Biochemist: The site on this YbjN domain-containing protein from Phnomibacter is a largely hydrophobic patch of β-sheet edged with acidic loops. How does a binder cover the grease while accommodating all those carboxylates?

The target is: MKYIFYILLLLLPASMQAQTKTETAKPGKLSSLIGKTGYEFTKTDGDIYVTKVEGKHNKEIYLIATESEGMVVLFSIVQEKAGATISVQQMKQLMKLALDLDRIKVGLDDEDETLMVRVDFSSRTLDAQELTEGLDQIGVAADEAYAIIQKK

The starting design, a 72-residue minibinder, is: RRRRLRKFLRALRRALRIFLRKIRKEKDDNDDDDDDDRREAKRLARFRRALGRIYRRAENGDDDFDDFDFFD

Backbone model:
Amino acid sequence: MKYIFYILLLLLPASMQAQTKTETAKPGKLSSLIGKTGYEFTKTDGDIYVTKVEGKHNKEIYLIATESEGMVVLFSIVQEKAGATISVQQMKQLMKLALDLDRIKVGLDDEDETLMVRVDFSSRTLDAQELTEGLDQIGVAADEAYAIIQKK
Amino acid sequence: RRRRLRKFLRALRRALRIFLRKIRKEKDDNDDDDDDDRREAKRLARFRRALGRIYRRAENGDDDFDDFDFFD
């Protein structure tokens, strides 16, 4: 019984042992959790995952999930170069939104003032429920930020 | 470490911006037939490859992404 299990375990990766280093390395935390979230992600060649969701105002919201340097980061771009066009009133609304969100950061990037939303987790403590909540919250935050900057 | 993470995430953000810009431009120019699904799959595949290039460069300890052509 136990030996049959060990034999099957050893035979399973026989043809793949030479082609994958990741089988001998433990999977990253994100890769072990992402399939439990209910989102349909497209995986890249690394620990970067992409999905598209539909919000109430923005019908095409792309969410990025990645893991690097002991952090899991979720982010989305709301509008490229939005800092050039947002008004003081819209900025105030975005700041109020950021304070109301449970864990999501809202901001302009330092390169070209693209408006984005982001959340970071420690890889060590993250679980599937928290990751799912973070993805839900990023999607909502991206859509709400979009709605704010569409209102002139 | 934090600097390396910051540069990595900036590269991912740049790749996503380029991807979104291409989607918007191609929707403005296209007709609305079955080719939309095939074009979307092709754009997504290019995006996935660009992200993979960024990941591999970061995995090798590199933190310079400024002159890196992610999309070929």

Structural biologist: It lays two helices across the site, with nonpolar side chains toward the sheet and arginines toward the loops. The structures and binding effects we discuss all come from computation, and none has been measured. Each variant is compared with the working design, the best so far.

Biochemist: Take L51V. In helix 2, Leu51 rests against the target's Thr44 and Ile48. If built, would this variant bind better than the working design?

Structural biologist: Probably not; it is predicted to fall far short, with no reliable binding mode. Valine is shorter and less comfortable in a helix, so it may fail to fill that space.

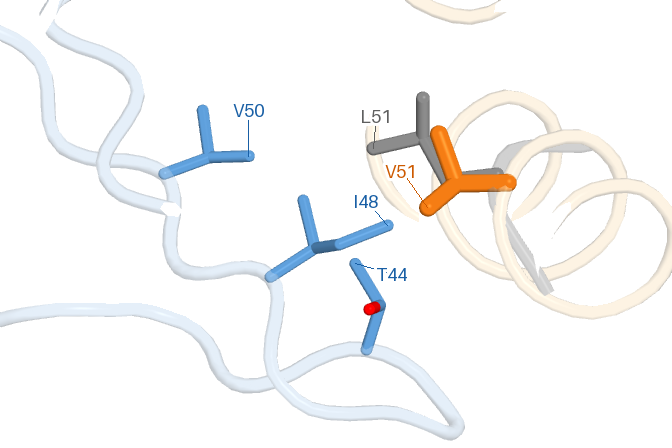
L51V near the target's Thr44, Ile48 and Val50, with the old side chain gray, the new one orange and target residues blue. The close-ups each come from a single predicted structure, whose polar contacts are dashed; a bond that most other predictions lack is treated as absent in the text.

Biochemist: Arg10, in helix 1, forms a salt bridge with the target's Asp110 and touches its Glu111. Should I prioritize R10E?

Structural biologist: No particular reason; predicted binding is about the same. Glu10 puts like charge beside that aspartate, so the bridge apparently contributes little, perhaps because water screens it.

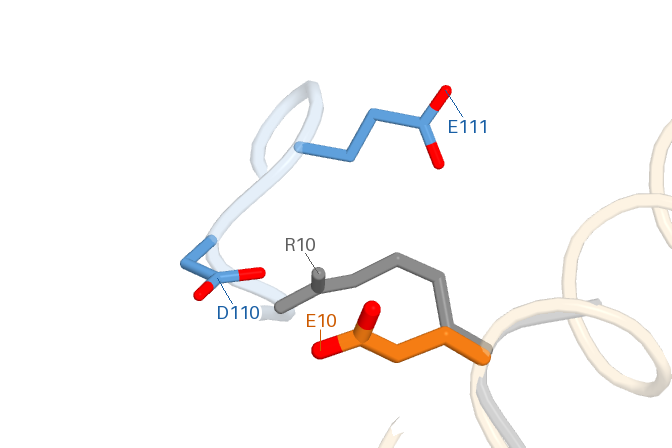
R10E beside the target's Asp110 and Glu111.

Biochemist: I23Y comes with R56W. Ile23 contacts the target's Tyr62, and Arg56 pairs with its Asp45. Stronger binder, weaker binder or no change?

Structural biologist: Much weaker, by prediction, and no convincing complex emerges. Either aromatic ring might be too bulky for its site, but I can't separate them.

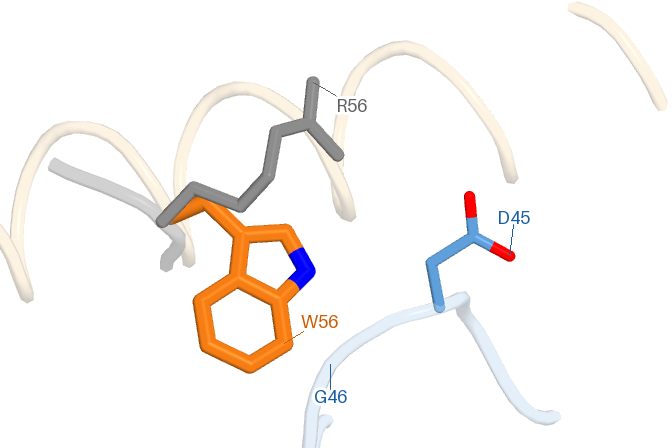
R56W with the target's Asp45 and Gly46.

Biochemist: Now R4S with I23R, both in helix 1. Arg4 grazes the target's Glu69, and Ile23 lies against its Tyr62. True or false: the pair favors binding.

Structural biologist: False; modelled binding hardly moves. Ser4 still grazes Glu69, while Arg23 keeps the tyrosine contact and bridges to the target's Glu60. An added ion pair doesn't guarantee a gain.

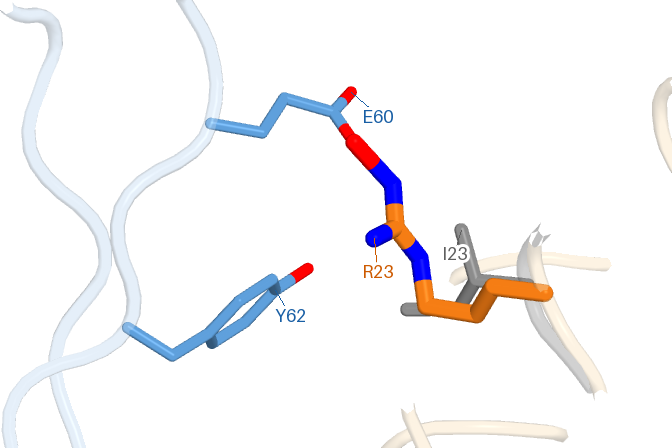
I23R alongside the target's Glu60 and Tyr62.

Biochemist: Tyr55, in helix 2, covers the target's Gly46, Asp47 and Ile48. Would Y55K beat the working design?

Structural biologist: Probably not; expected binding drops sharply, and the model finds no dependable placement. Despite the acids nearby, this spot seems to need a broad ring that a flexible lysine can't replace.

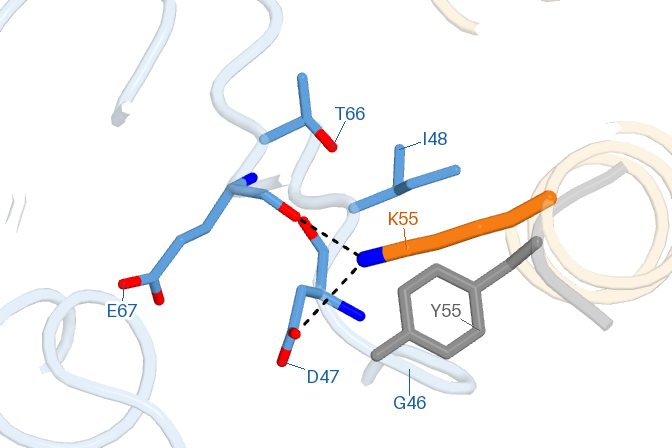
Y55K near the target's Gly46, Asp47 and Ile48.

Biochemist: Does R14Y with L20W deserve priority? In helix 1, Arg14 pairs with the target's Glu111, and Leu20 sits against its Tyr62 and Ile77.

Structural biologist: No, predicted binding falls steeply, leaving no trustworthy structure. Tryptophan could crowd the sheet, or the lost salt bridge could matter; neither edit is isolated.

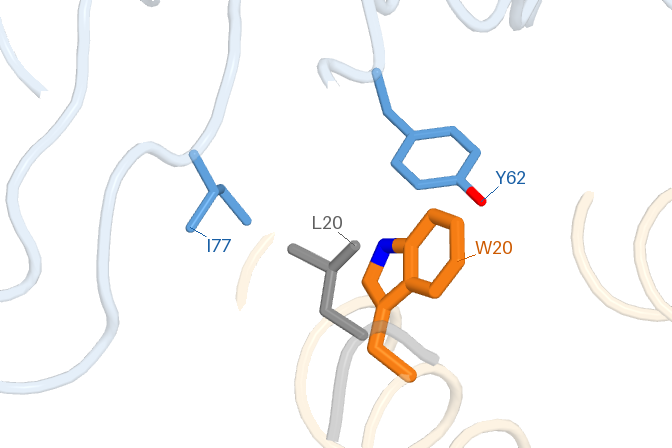
L20W with the target's Tyr62 and Ile77.

Biochemist: Gly52, in helix 2, only brushes the target's Asp45. How would you classify G52S?

Structural biologist: As a stronger predicted binder, and it becomes the working design. Ser52 nestles against Asp45 and hydrogen-bonds to its backbone, although the binder's Arg48 loses its bond to the backbone of the target's Lys43. A small hydroxyl group plausibly anchors the loop without crowding it.

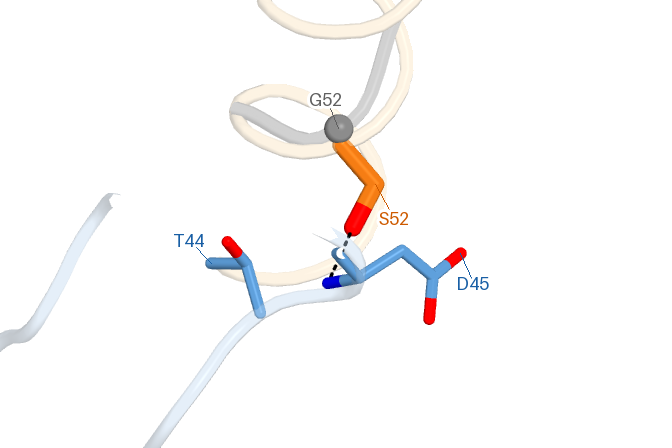
G52S beside the target's Thr44 and Asp45.

Biochemist: Leu16, in helix 1, meets the target's Phe75 and Ile77. True or false: L16I favors binding.

Structural biologist: False; it is computed to disfavor binding strongly. Ile16 keeps both partners and adds the target's Ile64, so its contacts don't explain the drop. Branching near the backbone may disturb how the helix sits.

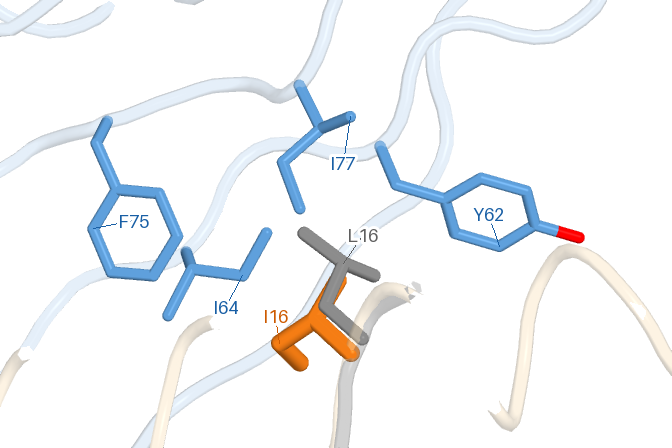
L16I among the target's Tyr62, Ile64, Phe75 and Ile77.

Biochemist: Glu40, in helix 2, starts out paired with the target's Lys52. Would an E40A variant bind better?

Structural biologist: Probably not; the two are predicted to be even. Ala40 makes no lasting contact with the target, which suggests that this salt bridge is dispensable.

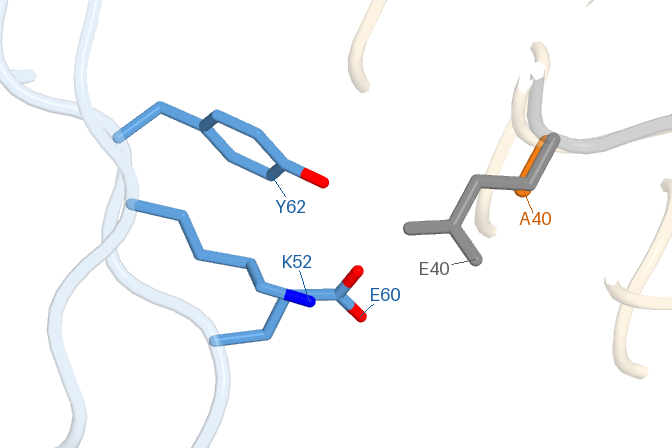
E40A near the target's Lys52, Glu60 and Tyr62.

Biochemist: Should I prioritize R13V with R48A? Arg13 bridges to the target's Asp109, Asp110 and Glu111 and touches its Met116. The binder's Arg48 lies along the target's Thr42, Lys43 and Thr44.

Structural biologist: Yes, predicted binding rises, and both edits join the working design. Val13 gives up the salt bridges and contacts the target's Phe75 and Met116, while Ala48 scarcely reaches its loop. Nonpolar packing may pay better than burying charge, though either edit could be responsible.

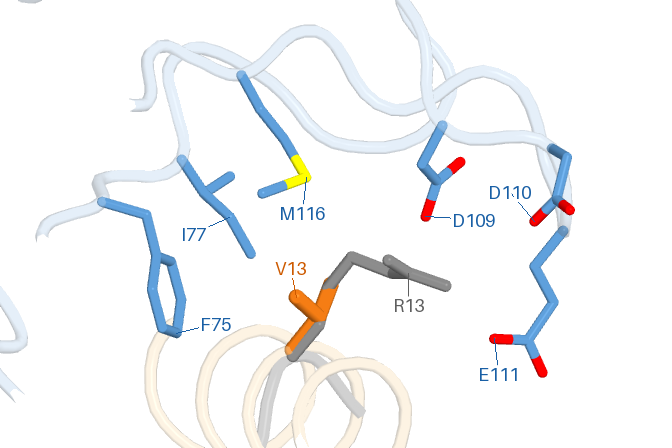
R13V among the target's Phe75, Met116 and acidic Asp109, Asp110 and Glu111.

Biochemist: Sort L20K with F47R for me. Leu20 touches the target's Tyr62 and Ile77, and Phe47, in helix 2, covers its Val50 and Ile64.

Structural biologist: Far weaker in the prediction, with no credible docking. Both edits put charge against hydrophobic surface, where shedding water is probably costly, but their separate effects are unknown.

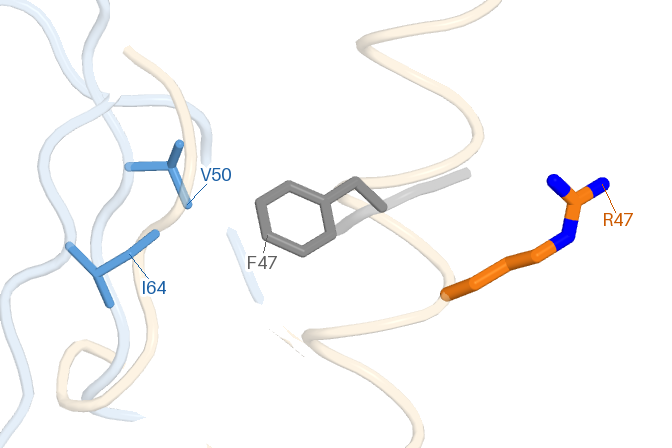
F47R by the target's Val50 and Ile64, with the variant overlaid on the earlier design's pose.

Biochemist: Consider L9F with E59K. Leu9, in helix 1, contacts the target's Val73, while Glu59, in helix 2, has no regular partner. True or false: they favor binding.

Structural biologist: False; modelled binding weakens. Phe9 reaches the target's Val73, Phe75, Met116 and Arg118, but the binder's Leu12 loses the target's Ile48. The ring may nudge the helix aside, though Lys59, also without a partner, can't be excluded.

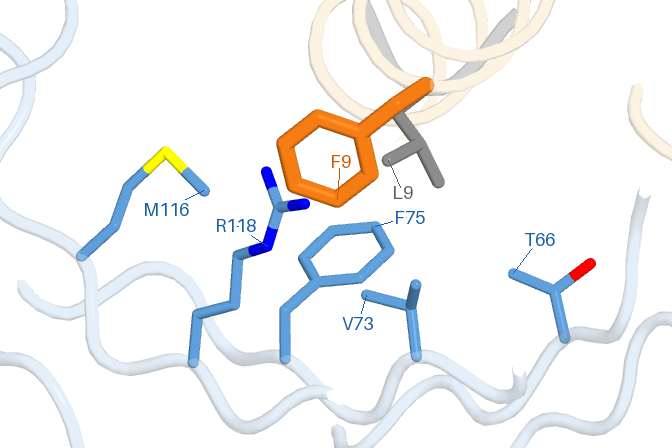
L9F among the target's Val73, Phe75, Met116 and Arg118.

Biochemist: What about R1S with Y55W? Arg1, at the binder's tip, skims the target's Glu69, and Tyr55 covers its Gly46, Asp47 and Ile48. Would that beat the working design?

Structural biologist: Most likely yes, by prediction, and both edits carry forward. Each new residue keeps the old one's partners, and the binder's Arg4 now leans on Glu69. Tryptophan's wider face may cover the loop better, consistent with the lysine result, but Ser1 could contribute.

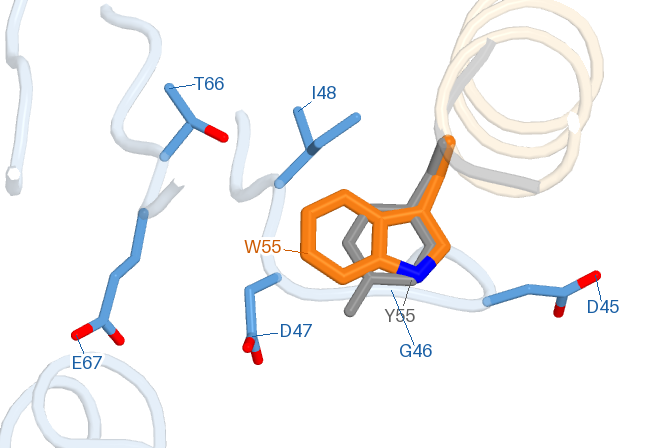
Y55W against the target's Gly46, Asp47 and Ile48.

Biochemist: Is V13L with S52R worth prioritizing? Val13 touches the target's Phe75 and Met116, and Ser52 bonds to the backbone of its Asp45.

Structural biologist: No, expected binding falls a long way. Leu13 keeps Met116 but exchanges Phe75 for the target's Ile77 and Asp109. Arg52 replaces the backbone bond with a salt bridge to Asp45. Either larger side chain might spoil a close fit.

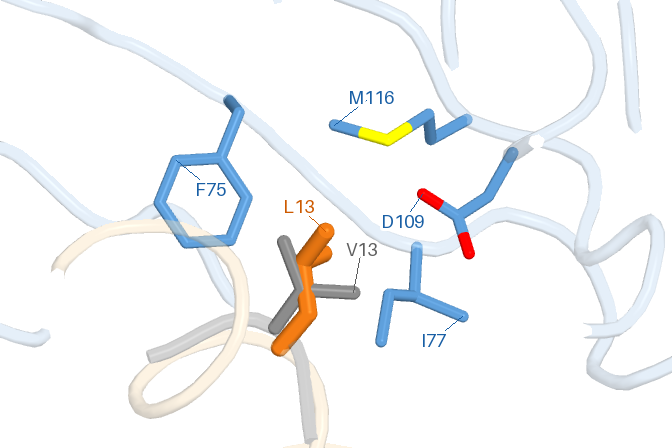
V13L amid the target's Phe75, Ile77, Asp109 and Met116.

Biochemist: S52Y alone also replaces the serine bonded to the target's Asp45. Stronger, weaker or unchanged?

Structural biologist: Weaker, as modelled. Tyr52 lies against the target's Asp45 and Gly46 without the backbone bond, and neighboring contacts shift. I infer that a hydroxyl helps here when held close to the helix.

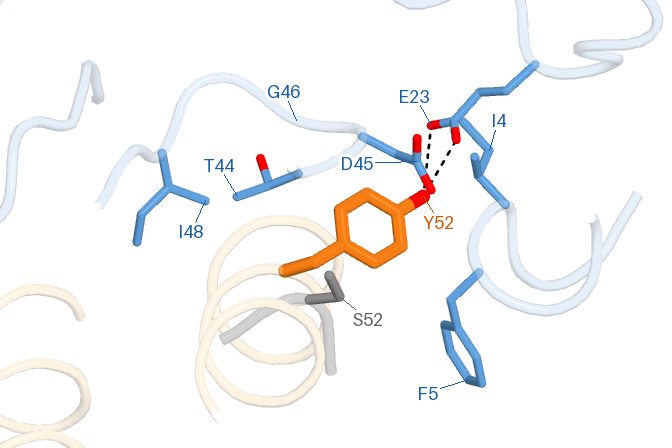
S52Y near the target's Thr44, Asp45, Gly46 and Ile48.

Biochemist: Take R56K with D64N. Arg56, in helix 2, pairs with the target's Asp45, and Asp64 is in a binder loop with no steady partner. True or false: these favor binding.

Structural biologist: False; computed binding is essentially unaffected. Neither new residue holds on to the target, so this salt bridge also looks optional.

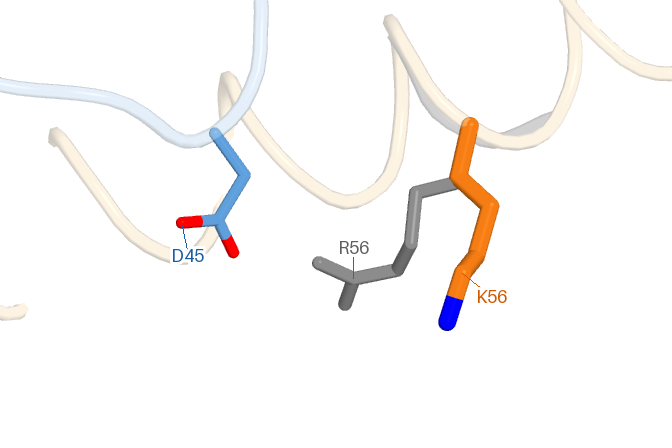
R56K near the target's Asp45.

Biochemist: Would I23V with D34E bind better? Ile23 touches the target's Tyr62, while Asp34, in a binder loop, makes no stable contact.

Structural biologist: Probably not; the prediction is a tie. Val23 only brushes the target's Glu60 and Tyr62, and Glu34 stays unengaged. Close packing at position 23 appears unnecessary.

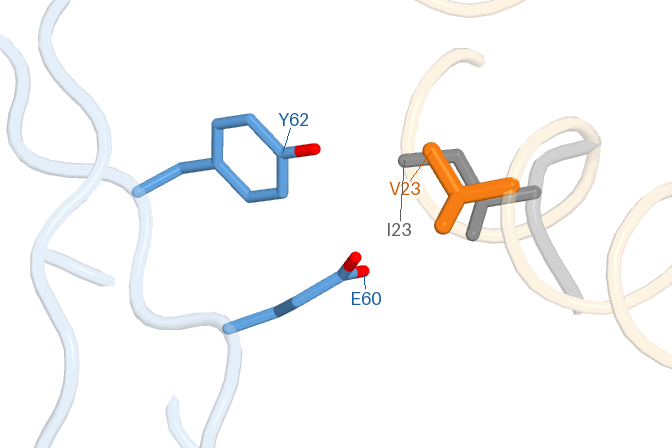
I23V beside the target's Glu60 and Tyr62.

Biochemist: Should I prioritize F47L, where Phe47 covers the target's Val50 and Ile64?

Structural biologist: There's no special reason; predicted binding holds level. Leu47 keeps Val50, and the binder's Leu16 picks up Ile64. A smaller hydrophobe seems sufficient, perhaps because neighbors compensate.

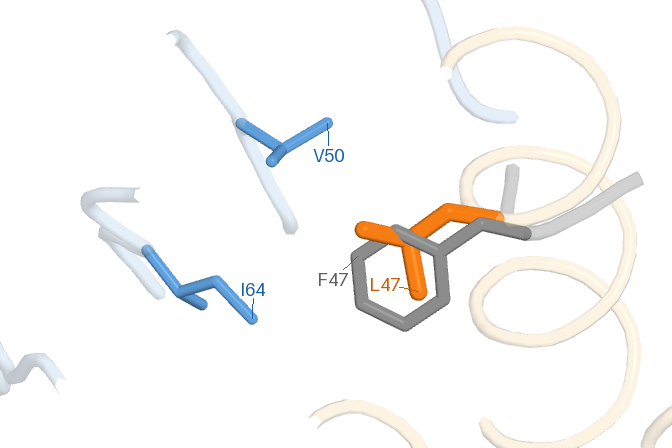
F47L with the target's Val50 and Ile64.

Biochemist: Which design is best overall?

Structural biologist: The one carrying R1S, R13V, R48A, G52S and Y55W. It has a confidently modelled interface and is predicted to bind far better than the start.

Its sequence is: SRRRLRKFLRALVRALRIFLRKIRKEKDDNDDDDDDDRREAKRLARFARALSRIWRRAENGDDDFDDFDFFD

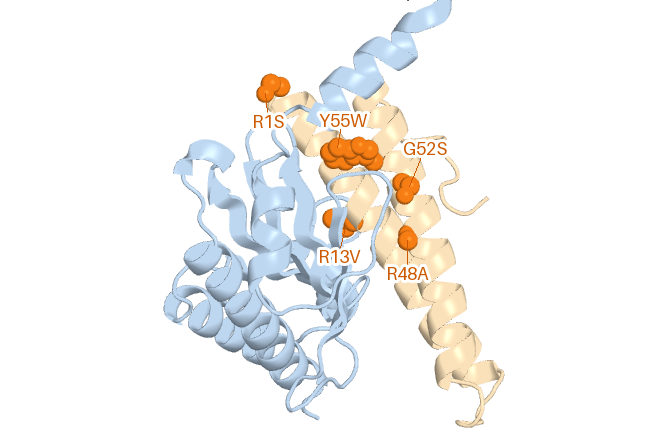
The final complex, with the target pale blue, the binder pale orange and side chains that differ from the start as orange spheres.

Biochemist: So what does this target want from a binder?

Structural biologist: The predictions favor well-fitted hydrophobes over the sheet. Helix 1 supplies Leu5, Phe8, Leu9, Leu12, Val13, Leu16, Phe19 and Leu20, covering a surface that includes the target's Tyr62, Val73, Phe75, Ile77 and Met116. Helix 2 needs leucine at 51 and accepts phenylalanine or leucine at 47. Against the target's loop around Asp45, they favor serine at binder position 52 and an aromatic ring at 55. Val13, Ala48 and Trp55 belong to the best design, but each arrives with another edit.

The binder's salt bridges from positions 10, 40 and 56 look expendable, while those from Arg17 and Arg21 remain untested. The predictions argue against β-branched replacements for Leu16 or Leu51, lysine at 55 and bulk at 52. Less certainly, because the edits are paired, they discourage charge at 20 or 47 and larger rings at 9 or 20.